Engineer: The target is a T9SS type A sorting domain-containing protein from Flavobacteriaceae, possibly just one domain of it. The site lies mostly on strands, with a few loop residues.

Target sequence: MAADGLIYKENSENGKKRIDNFMVYPNPSNGIFSAEVNLTERGNISIKIFSFANNAMIASKKDSGELSYHLPFDLSGLPSGVYAVLLETSYGNTLRKVILE

Starting minibinder, 85 residues long: MTIEELERLIDEILDILDNHPSKGTFKIIISMLRRLLRMIEDEGDDVYDEKEKEMAKRQVNILITIIIILLRATEEEEEEEEEED

Structure prediction before any mutation:
């Protein structure tokens, strides 16, 4: 009866590539931008934004249970420079470079 | 390396990461960044004041953190694709 590892069962052979689209716009941005995420199957997402000027994660948003997400961010007042927007999902992680002007 | 050179390196690495590099590329970059971090810790006083050194170490650590998260997901995808445990 020790079949727990066998019962975790993924239902899709494409589970690891279920991020259909990930866009961050506008880029460059004046500090106000949105992350748009489209998944092929419903799943959870987390968006984390890292500043290399502030040397920290400066924003985090999570959402769950949907196929499509539109998450607004307001980083006005933060330094100009390069920022990393990290998308974490149940199906994989990816990143976009965003320029704040 | 100066702060300006480090900032340019970060920008270049983020461009690479934005283009979905291979697992091997992630590992190479992590190895390079860990060596850079050691160099900053050991020899950074010749290049940076205290504030700059702290900033440089934090920037490199942020990159390492990001890449570890990306690499972990890539390794998990490969394991799930194999039907052998």
């Amino acid at each position: 009866m020790a079949a727990d590892g066998l019962i975790y069962k993924e239902n899709s052979e494409n589970g690891k590539k279920r991020i259909d689209n990930f866009m961050v716009y506008p880029n460059p941005s004046n500090g106000i931008f949105s992350a748009e995420v489209n998944l092929t199957e419903r799943g959870n997402i987390s968006i984390k934004i890292f500043s290399f000027a502030n040397n920290a994660m400066i924003a985090s948003k999570k959402d769950s249970g949907e196929l499509s997400y539109h998450l607004p961010f307001d980083l006005s007042g933060l330094p100009s420079g390069v920022y990393a927007v990290l998308l974490e999902t149940s199906y994989g992680n990816t990143l976009r470079k965003v320029i704040l002007e | 390396m100066t702060i300006e050179e480090l900032e340019r390196l970060i920008d270049e690495i983020l461009d690479i990461l934005d283009n979905h590099p291979s697992k091997g590329t992630f590992k190479i970059i992590i190895s390079m960044l860990r060596r850079l971090l050691r160099m900053i810790e050991d020899e950074g006083d010749d290049v940076y004041d205290e504030k700059e050194k702290e900033m440089a170490k934090r920037q490199v650590n942020i990159l390492i953190t990001i890449i570890i998260i990306l690499l972990r997901a890539t390794e998990e995808e490969e394991e799930e694709e194999e039907e052998e445990d």

Analyst: Every structure and binding change here is computed, not measured. Binder helices 1 and 3 face a target surface that includes hydrophobic F50, F52, L86 and L95, polar N55 and N93, and positively charged R96 and K97. Each trial alters the template, meaning the best design so far.

Engineer: The first trial is N19R+Q59M. Binder N19 in helix 1 has no steady contact, while Q59 in helix 3 rests against target F52 and hydrogen-bonds to its backbone. Does the pair leave binding intact?

Analyst: No, it is predicted to impair binding. R19 finds no lasting partner, and M59 only grazes target F52 and N55. Methionine cannot replace glutamine's side-chain hydrogen bond, which may contribute.

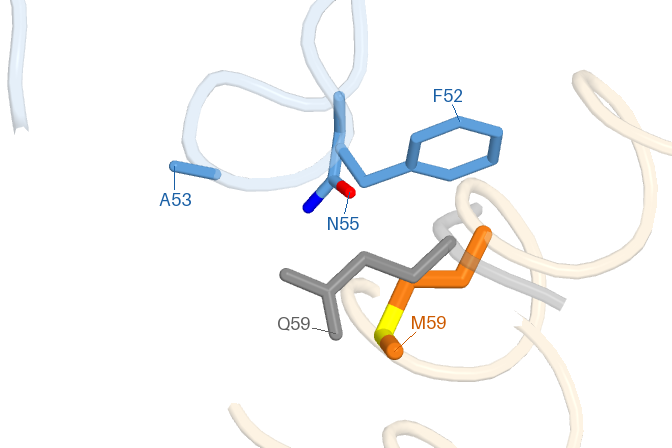
Q59M beside target F52, A53 and N55, with the old side chain gray, the new one orange and target residues blue. In every panel, a dashed line is a polar contact in that particular model; the discussion ignores those that don't recur across predictions.

Engineer: In E12R+I69P, binder E12 in helix 1 has no regular partner. I69 in helix 3 lies against target L86, E88 and N93, with a backbone hydrogen bond to N93. Does this favour binding or disfavour it?

Analyst: The prediction disfavours it. R12 stays unengaged, and P69 keeps the hydrogen bond but loses the packing. Binder E81 also loses its salt bridge to target K16. Proline probably covers less surface and may strain the helix.

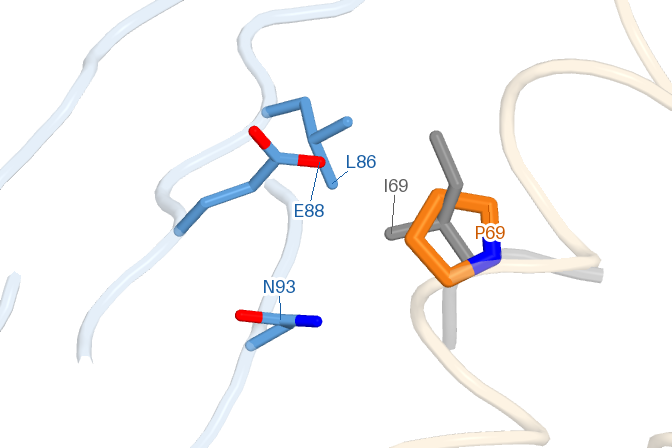
I69P with target L86, E88 and N93.

Engineer: H20F+Q59M replaces binder H20, a loop residue brushing target T94 and R96, and the glutamine bonded to target F52. Does it compromise recognition?

Analyst: Yes, modelled recognition is compromised. F20 has no steady contact, and M59 meets target F52 without the hydrogen bond. Binder D18 stops packing against target R96, and binder E81 loses its salt bridge. Either substitution could be responsible.

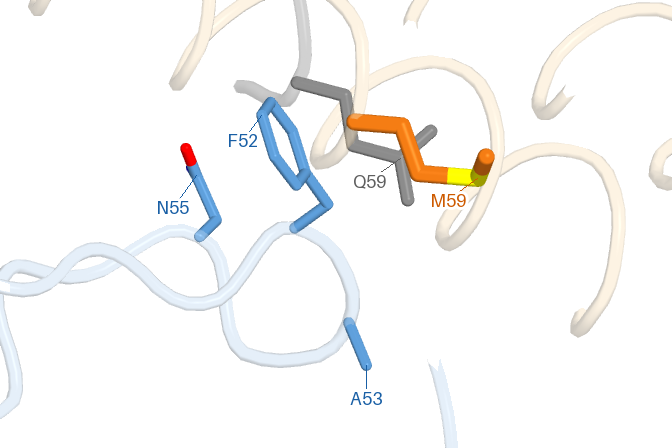
Q59M with target F52, A53 and N55.

Engineer: Binder D11 in helix 1 forms a salt bridge with target K97, and binder E77 in helix 3 skims target Y91 and G92. I'm curious whether D11E+E77L holds the target more firmly than the template does.

Analyst: No, less firmly, by prediction. E11 keeps the bridge and reaches target V82, while L77 skims target S90 and G92. However, binder L14 and D18 lose packing against target K97 and R96 respectively, and binder I69 loses its hydrogen bond. Those losses may outweigh the gains.

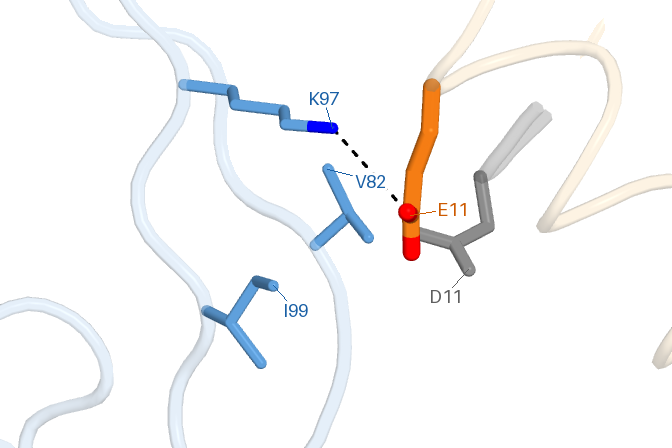
D11E near target V82, K97 and I99.

Engineer: D11Q+L70Y changes that same bridging aspartate and binder L70, which sits in helix 3 against target L86, N93 and T94. Is binding left intact?

Analyst: No, predicted binding is severely impaired, and the binder cannot be placed reliably, so there are no contacts to interpret. Tyrosine may be too bulky for leucine's space, but the pair does not isolate that.

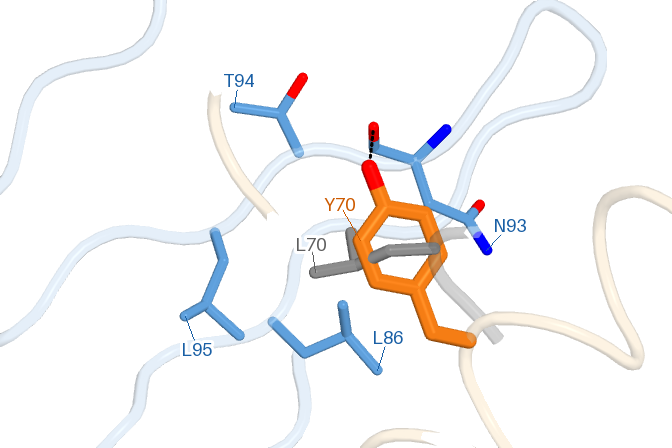
L70Y with target L86, N93, T94 and L95.

Engineer: Binder D18 in helix 1 packs and forms a salt bridge with target R96. Binder A73 in helix 3 rests on target G92 and N93. Is D18E+A73T favourable or unfavourable?

Analyst: Favourable in the model, and it becomes the template. E18 keeps both interactions and adds a hydrogen bond to the backbone of target K97, plausibly through its longer reach. T73 only brushes target T89, S90 and N93. The pose shifts, binder L17 replaces L14 and I66 against target L95, and binder E81 loses its bridge, so neither substitution earns sole credit.

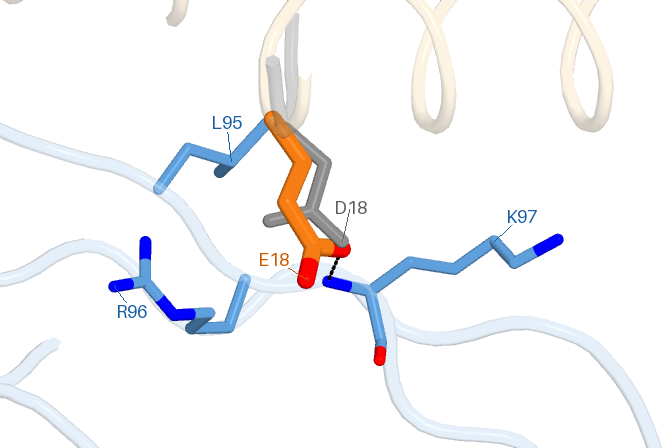
D18E beside target L95, R96 and K97.

Engineer: Q59M+E76R replaces the glutamine bonded to target F52 along with binder E76, which has no steady contact from helix 3. Does recognition suffer?

Analyst: No, computed recognition is about the same, and the template stays. M59 grazes target F52 and N55, and R76 is unengaged. Losing the glutamine's hydrogen bond apparently need not be costly, so the earlier setbacks may reflect the accompanying substitutions or the older template.

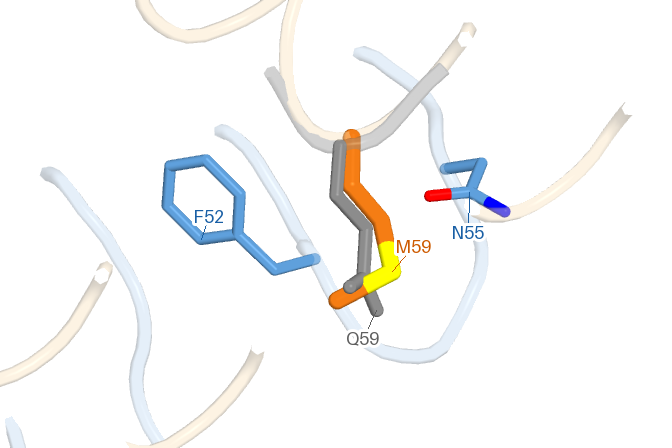
Q59M with target F52 and N55.

Engineer: In helix 1, binder L14 lies against target F52 and K97, and binder D15 forms a salt bridge with that lysine. Is the target held more firmly with L14N+D15Q?

Analyst: No, far less firmly, the model predicts. In a shifted pose, N14 meets target T94 and L95 and hydrogen-bonds to the L95 backbone, while Q15 has no steady partner. Binder E18 loses its packing and its bond to the target backbone. One new hydrogen bond seems poor compensation for removing both a hydrophobic side chain and a charge.

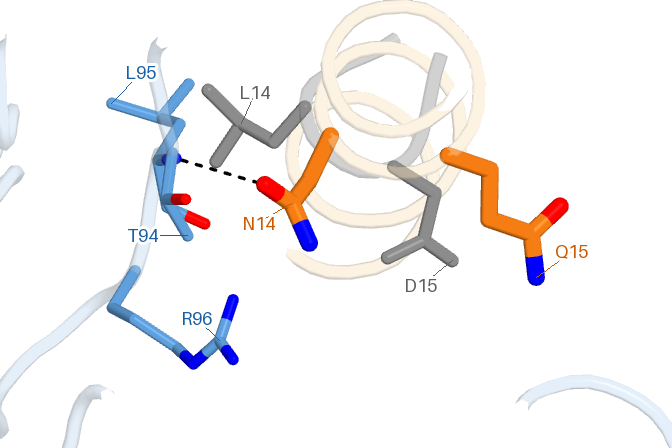
L14N+D15Q near target T94, L95 and R96, with the old binder laid onto the new pose.

Engineer: D11S+R58K alters binder D11, paired with target K97, and binder R58 in helix 3, which leans on target N55. Does binding stay intact?

Analyst: Yes, predicted binding is essentially untouched, and the template stays. S11 hydrogen-bonds to target K97, K58 still meets target N55, and binder T73 gains a bond to the backbone of target N93. A neutral polar contact may suffice at position 11.

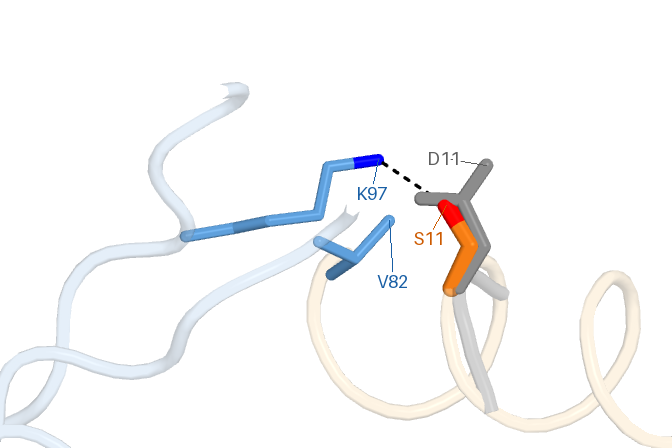
D11S with target V82 and K97.

Engineer: Binder I10 in helix 1 touches target F52, while D85 at the binder's tail has no steady contact. Does I10V+D85Q favour binding or disfavour it?

Analyst: Neither, it seems from the prediction, so it is not kept. The smaller V10 still reaches target F52, and Q85 remains free. Binder Q59 gains a hydrogen bond to target N55 while binder E18 loses its salt bridge, perhaps an even trade.

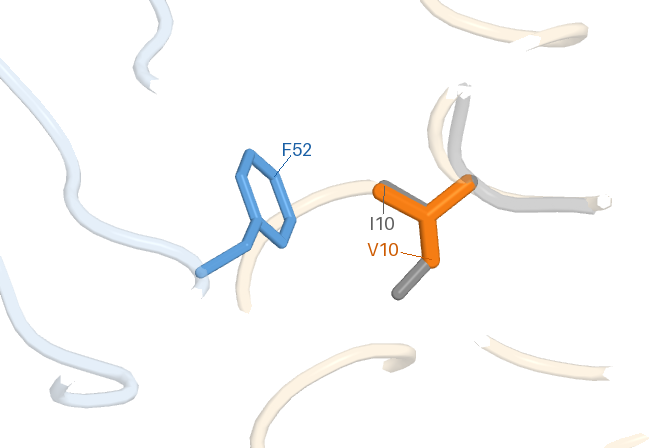
I10V beside target F52, with the old binder laid onto the new pose.

Engineer: Binder E18 engages target R96 and the K97 backbone. Binder I62 in helix 3 nestles against target F50, F52 and N55. Does E18K+I62V compromise recognition?

Analyst: Yes, modelled recognition is badly compromised. K18 still touches target R96, but puts like charges together and lacks the backbone bond. V62 keeps both phenylalanines but loses target N55. The pose shifts, and binder I69 and L70 shed contacts. Repulsion is a likely cause, though the shorter valine may contribute.

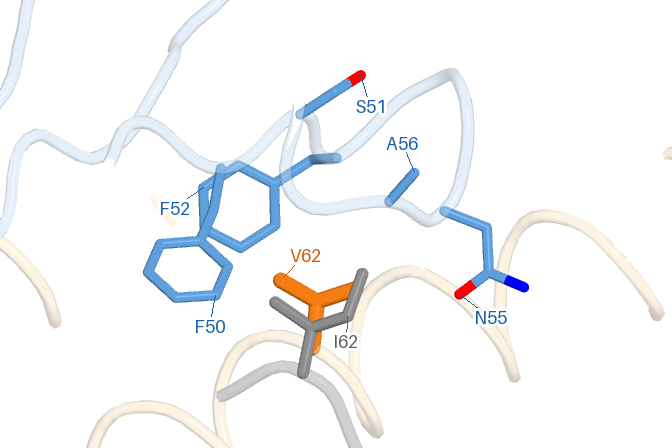
I62V among target F50, S51, F52, N55 and A56.

Engineer: N61S+I62L changes that same isoleucine and its helix neighbour N61, which has no steady contact. I'd appreciate your view on whether the target is bound more firmly.

Analyst: Yes, more firmly by prediction, and this becomes the template. S61 is unengaged, and L62 retains target F50, F52 and N55. Binder T73 now settles against target N93, while binder I69 leaves target E88. Leucine's branching may fit better, but the contacts do not clearly explain the gain, and S61 could matter.

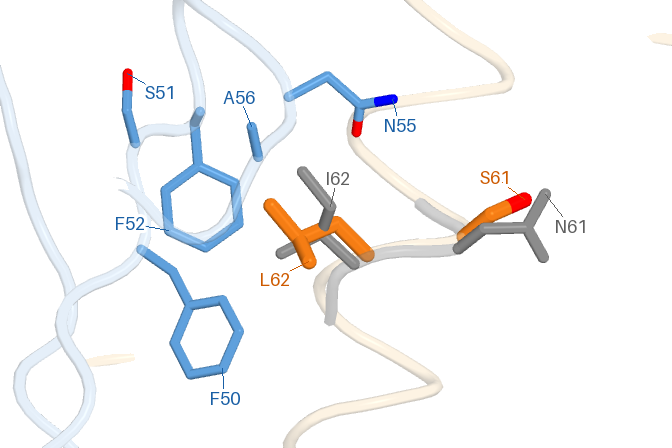
N61S+I62L with target F50, S51, F52, N55 and A56.

Engineer: Binder H20 now has no steady contact, and binder R58 still leans on target N55. Does H20F+R58K leave binding intact?

Analyst: Yes, computed binding is essentially unchanged, and the template stays. F20 finds no partner, and K58 keeps target N55. As the pose shifts, binder I69 regains target E88 and binder T73 loses target N93. Lysine again seems an adequate stand-in for arginine.

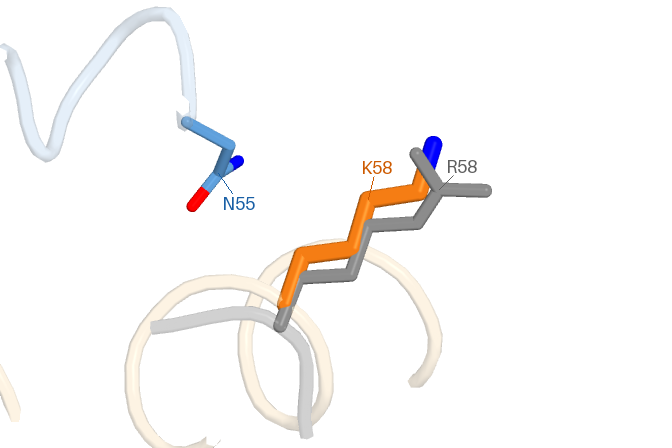
R58K beside target N55.

Engineer: Binder L14 touches target F52 and K97, and binder D15 packs and pairs with that lysine. Does L14I+D15E favour binding or disfavour it?

Analyst: It disfavours predicted binding. I14 keeps both partners, and E15 keeps the salt bridge but not the packing. Other contacts even appear, including a bridge from binder E80 to target K16, so contacts alone explain little. Exact side-chain shape may matter here.

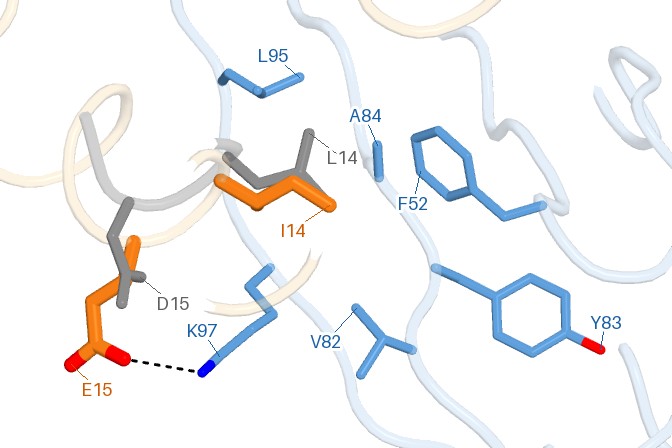
L14I+D15E with target F52, V82, Y83, A84, L95 and K97.

Engineer: E18L+R58I replaces the glutamate holding target R96 and the K97 backbone, and the arginine against target N55. Is recognition compromised?

Analyst: Yes, severely, in the model. L18 lies against target L95 and R96, but its side chain can form neither a salt bridge nor a hydrogen bond. I58 retains target N55, while binder L14 loses target F52. The missing polar interactions are the likeliest cause, though I58 is not cleared.

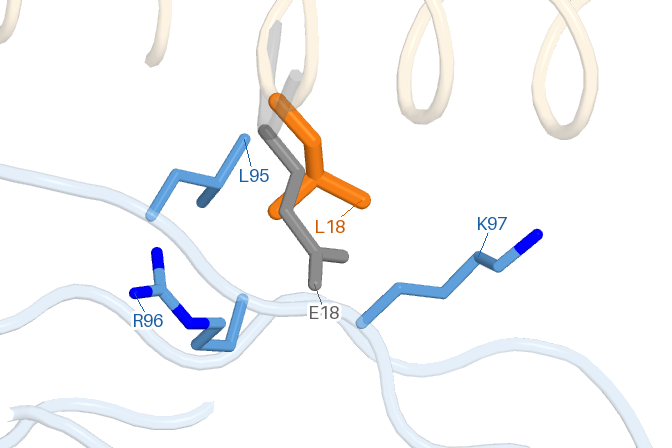
E18L beside target L95, R96 and K97.

Engineer: In helix 3, binder R58 meets target N55 and binder I66 meets target F50. I wonder whether R58Y+I66M grips more firmly than the template.

Analyst: No, the expected grip is weaker. Y58 touches target F52 and N55 and hydrogen-bonds to the backbones of target S51 and A56. M66 trades target F50 for F52, A84 and L95, and binder L62 loses target N55. The new contacts may not repay the disturbed packing.

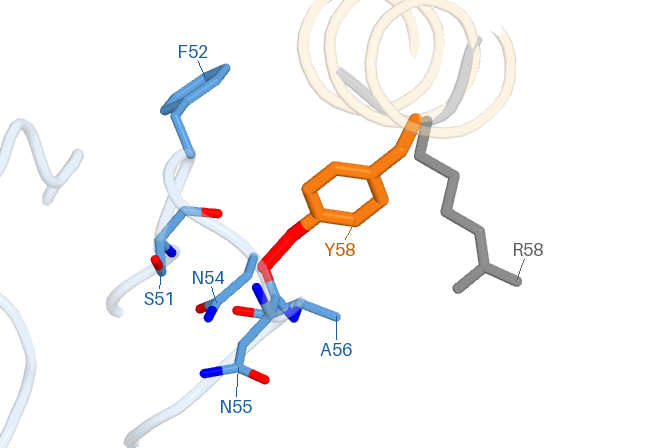
R58Y near target S51, F52, N54, N55 and A56, with the old binder laid onto the new pose.

Engineer: E18P+I66F changes the glutamate at target R96 and K97, and the isoleucine against target F50. Does binding remain intact?

Analyst: No, predicted binding is greatly impaired, and no trustworthy arrangement emerges. Proline removes the charge and may distort helix 1, while phenylalanine may crowd the interface, but there are no contacts to confirm either idea.

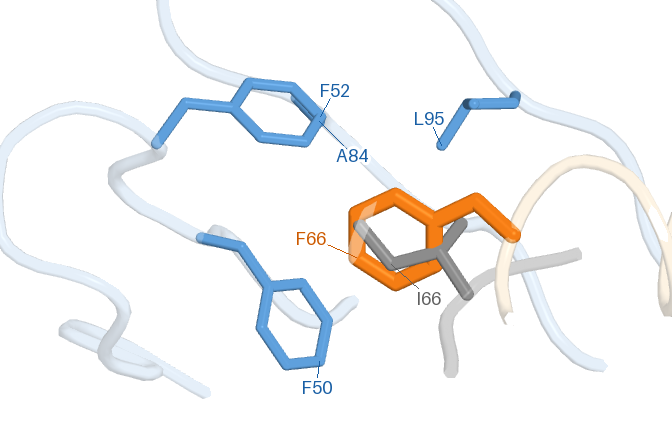
I66F with target F50, F52, A84 and L95.

Engineer: Which design is best overall?

Analyst: The one carrying D18E+N61S+I62L+A73T. It is predicted to bind far better than the start, with a confidently modelled interface.

Its sequence: MTIEELERLIDEILDILENHPSKGTFKIIISMLRRLLRMIEDEGDDVYDEKEKEMAKRQVSLLITIIIILLRTTEEEEEEEEEED

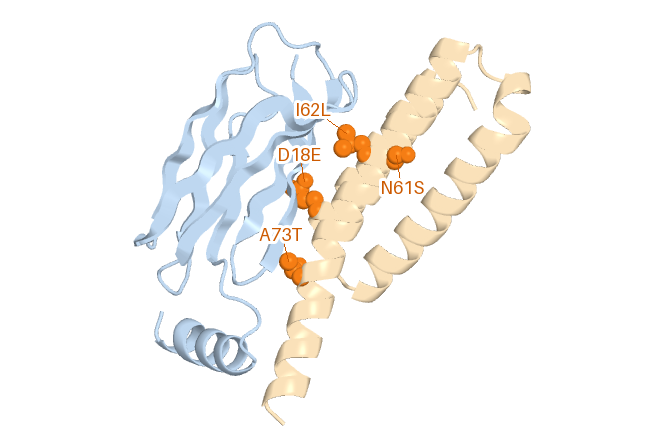
The whole final complex, with the target pale blue, the binder pale orange and side chains that differ from the start as orange spheres.

Engineer: What does this target want from a binder?

Analyst: The predictions favour hydrophobic packing beside an acidic patch. On helix 1, binder D11 and D15 pair with target K97, and glutamate at 18 reaches both target R96 and the K97 backbone. Binder I10, L14, L62, L63 and I66 cover target F50 and F52 with aliphatic side chains, while binder Q59 bonds to the F52 backbone. Binder L17, I69, L70 and T73 extend the interface across target L86 and G92 to L95.

Valine at binder position 10, serine at 11 and lysine at 58 appear tolerated. Since substitutions come in pairs, the cautions are inferences: avoid positive or hydrophobic residues at 18, proline in the contacting helices, larger aromatics at 66 or 70, and even conservative changes to L14 and D15 together. Preserving the fit of these positions appears to matter more than collecting extra contacts.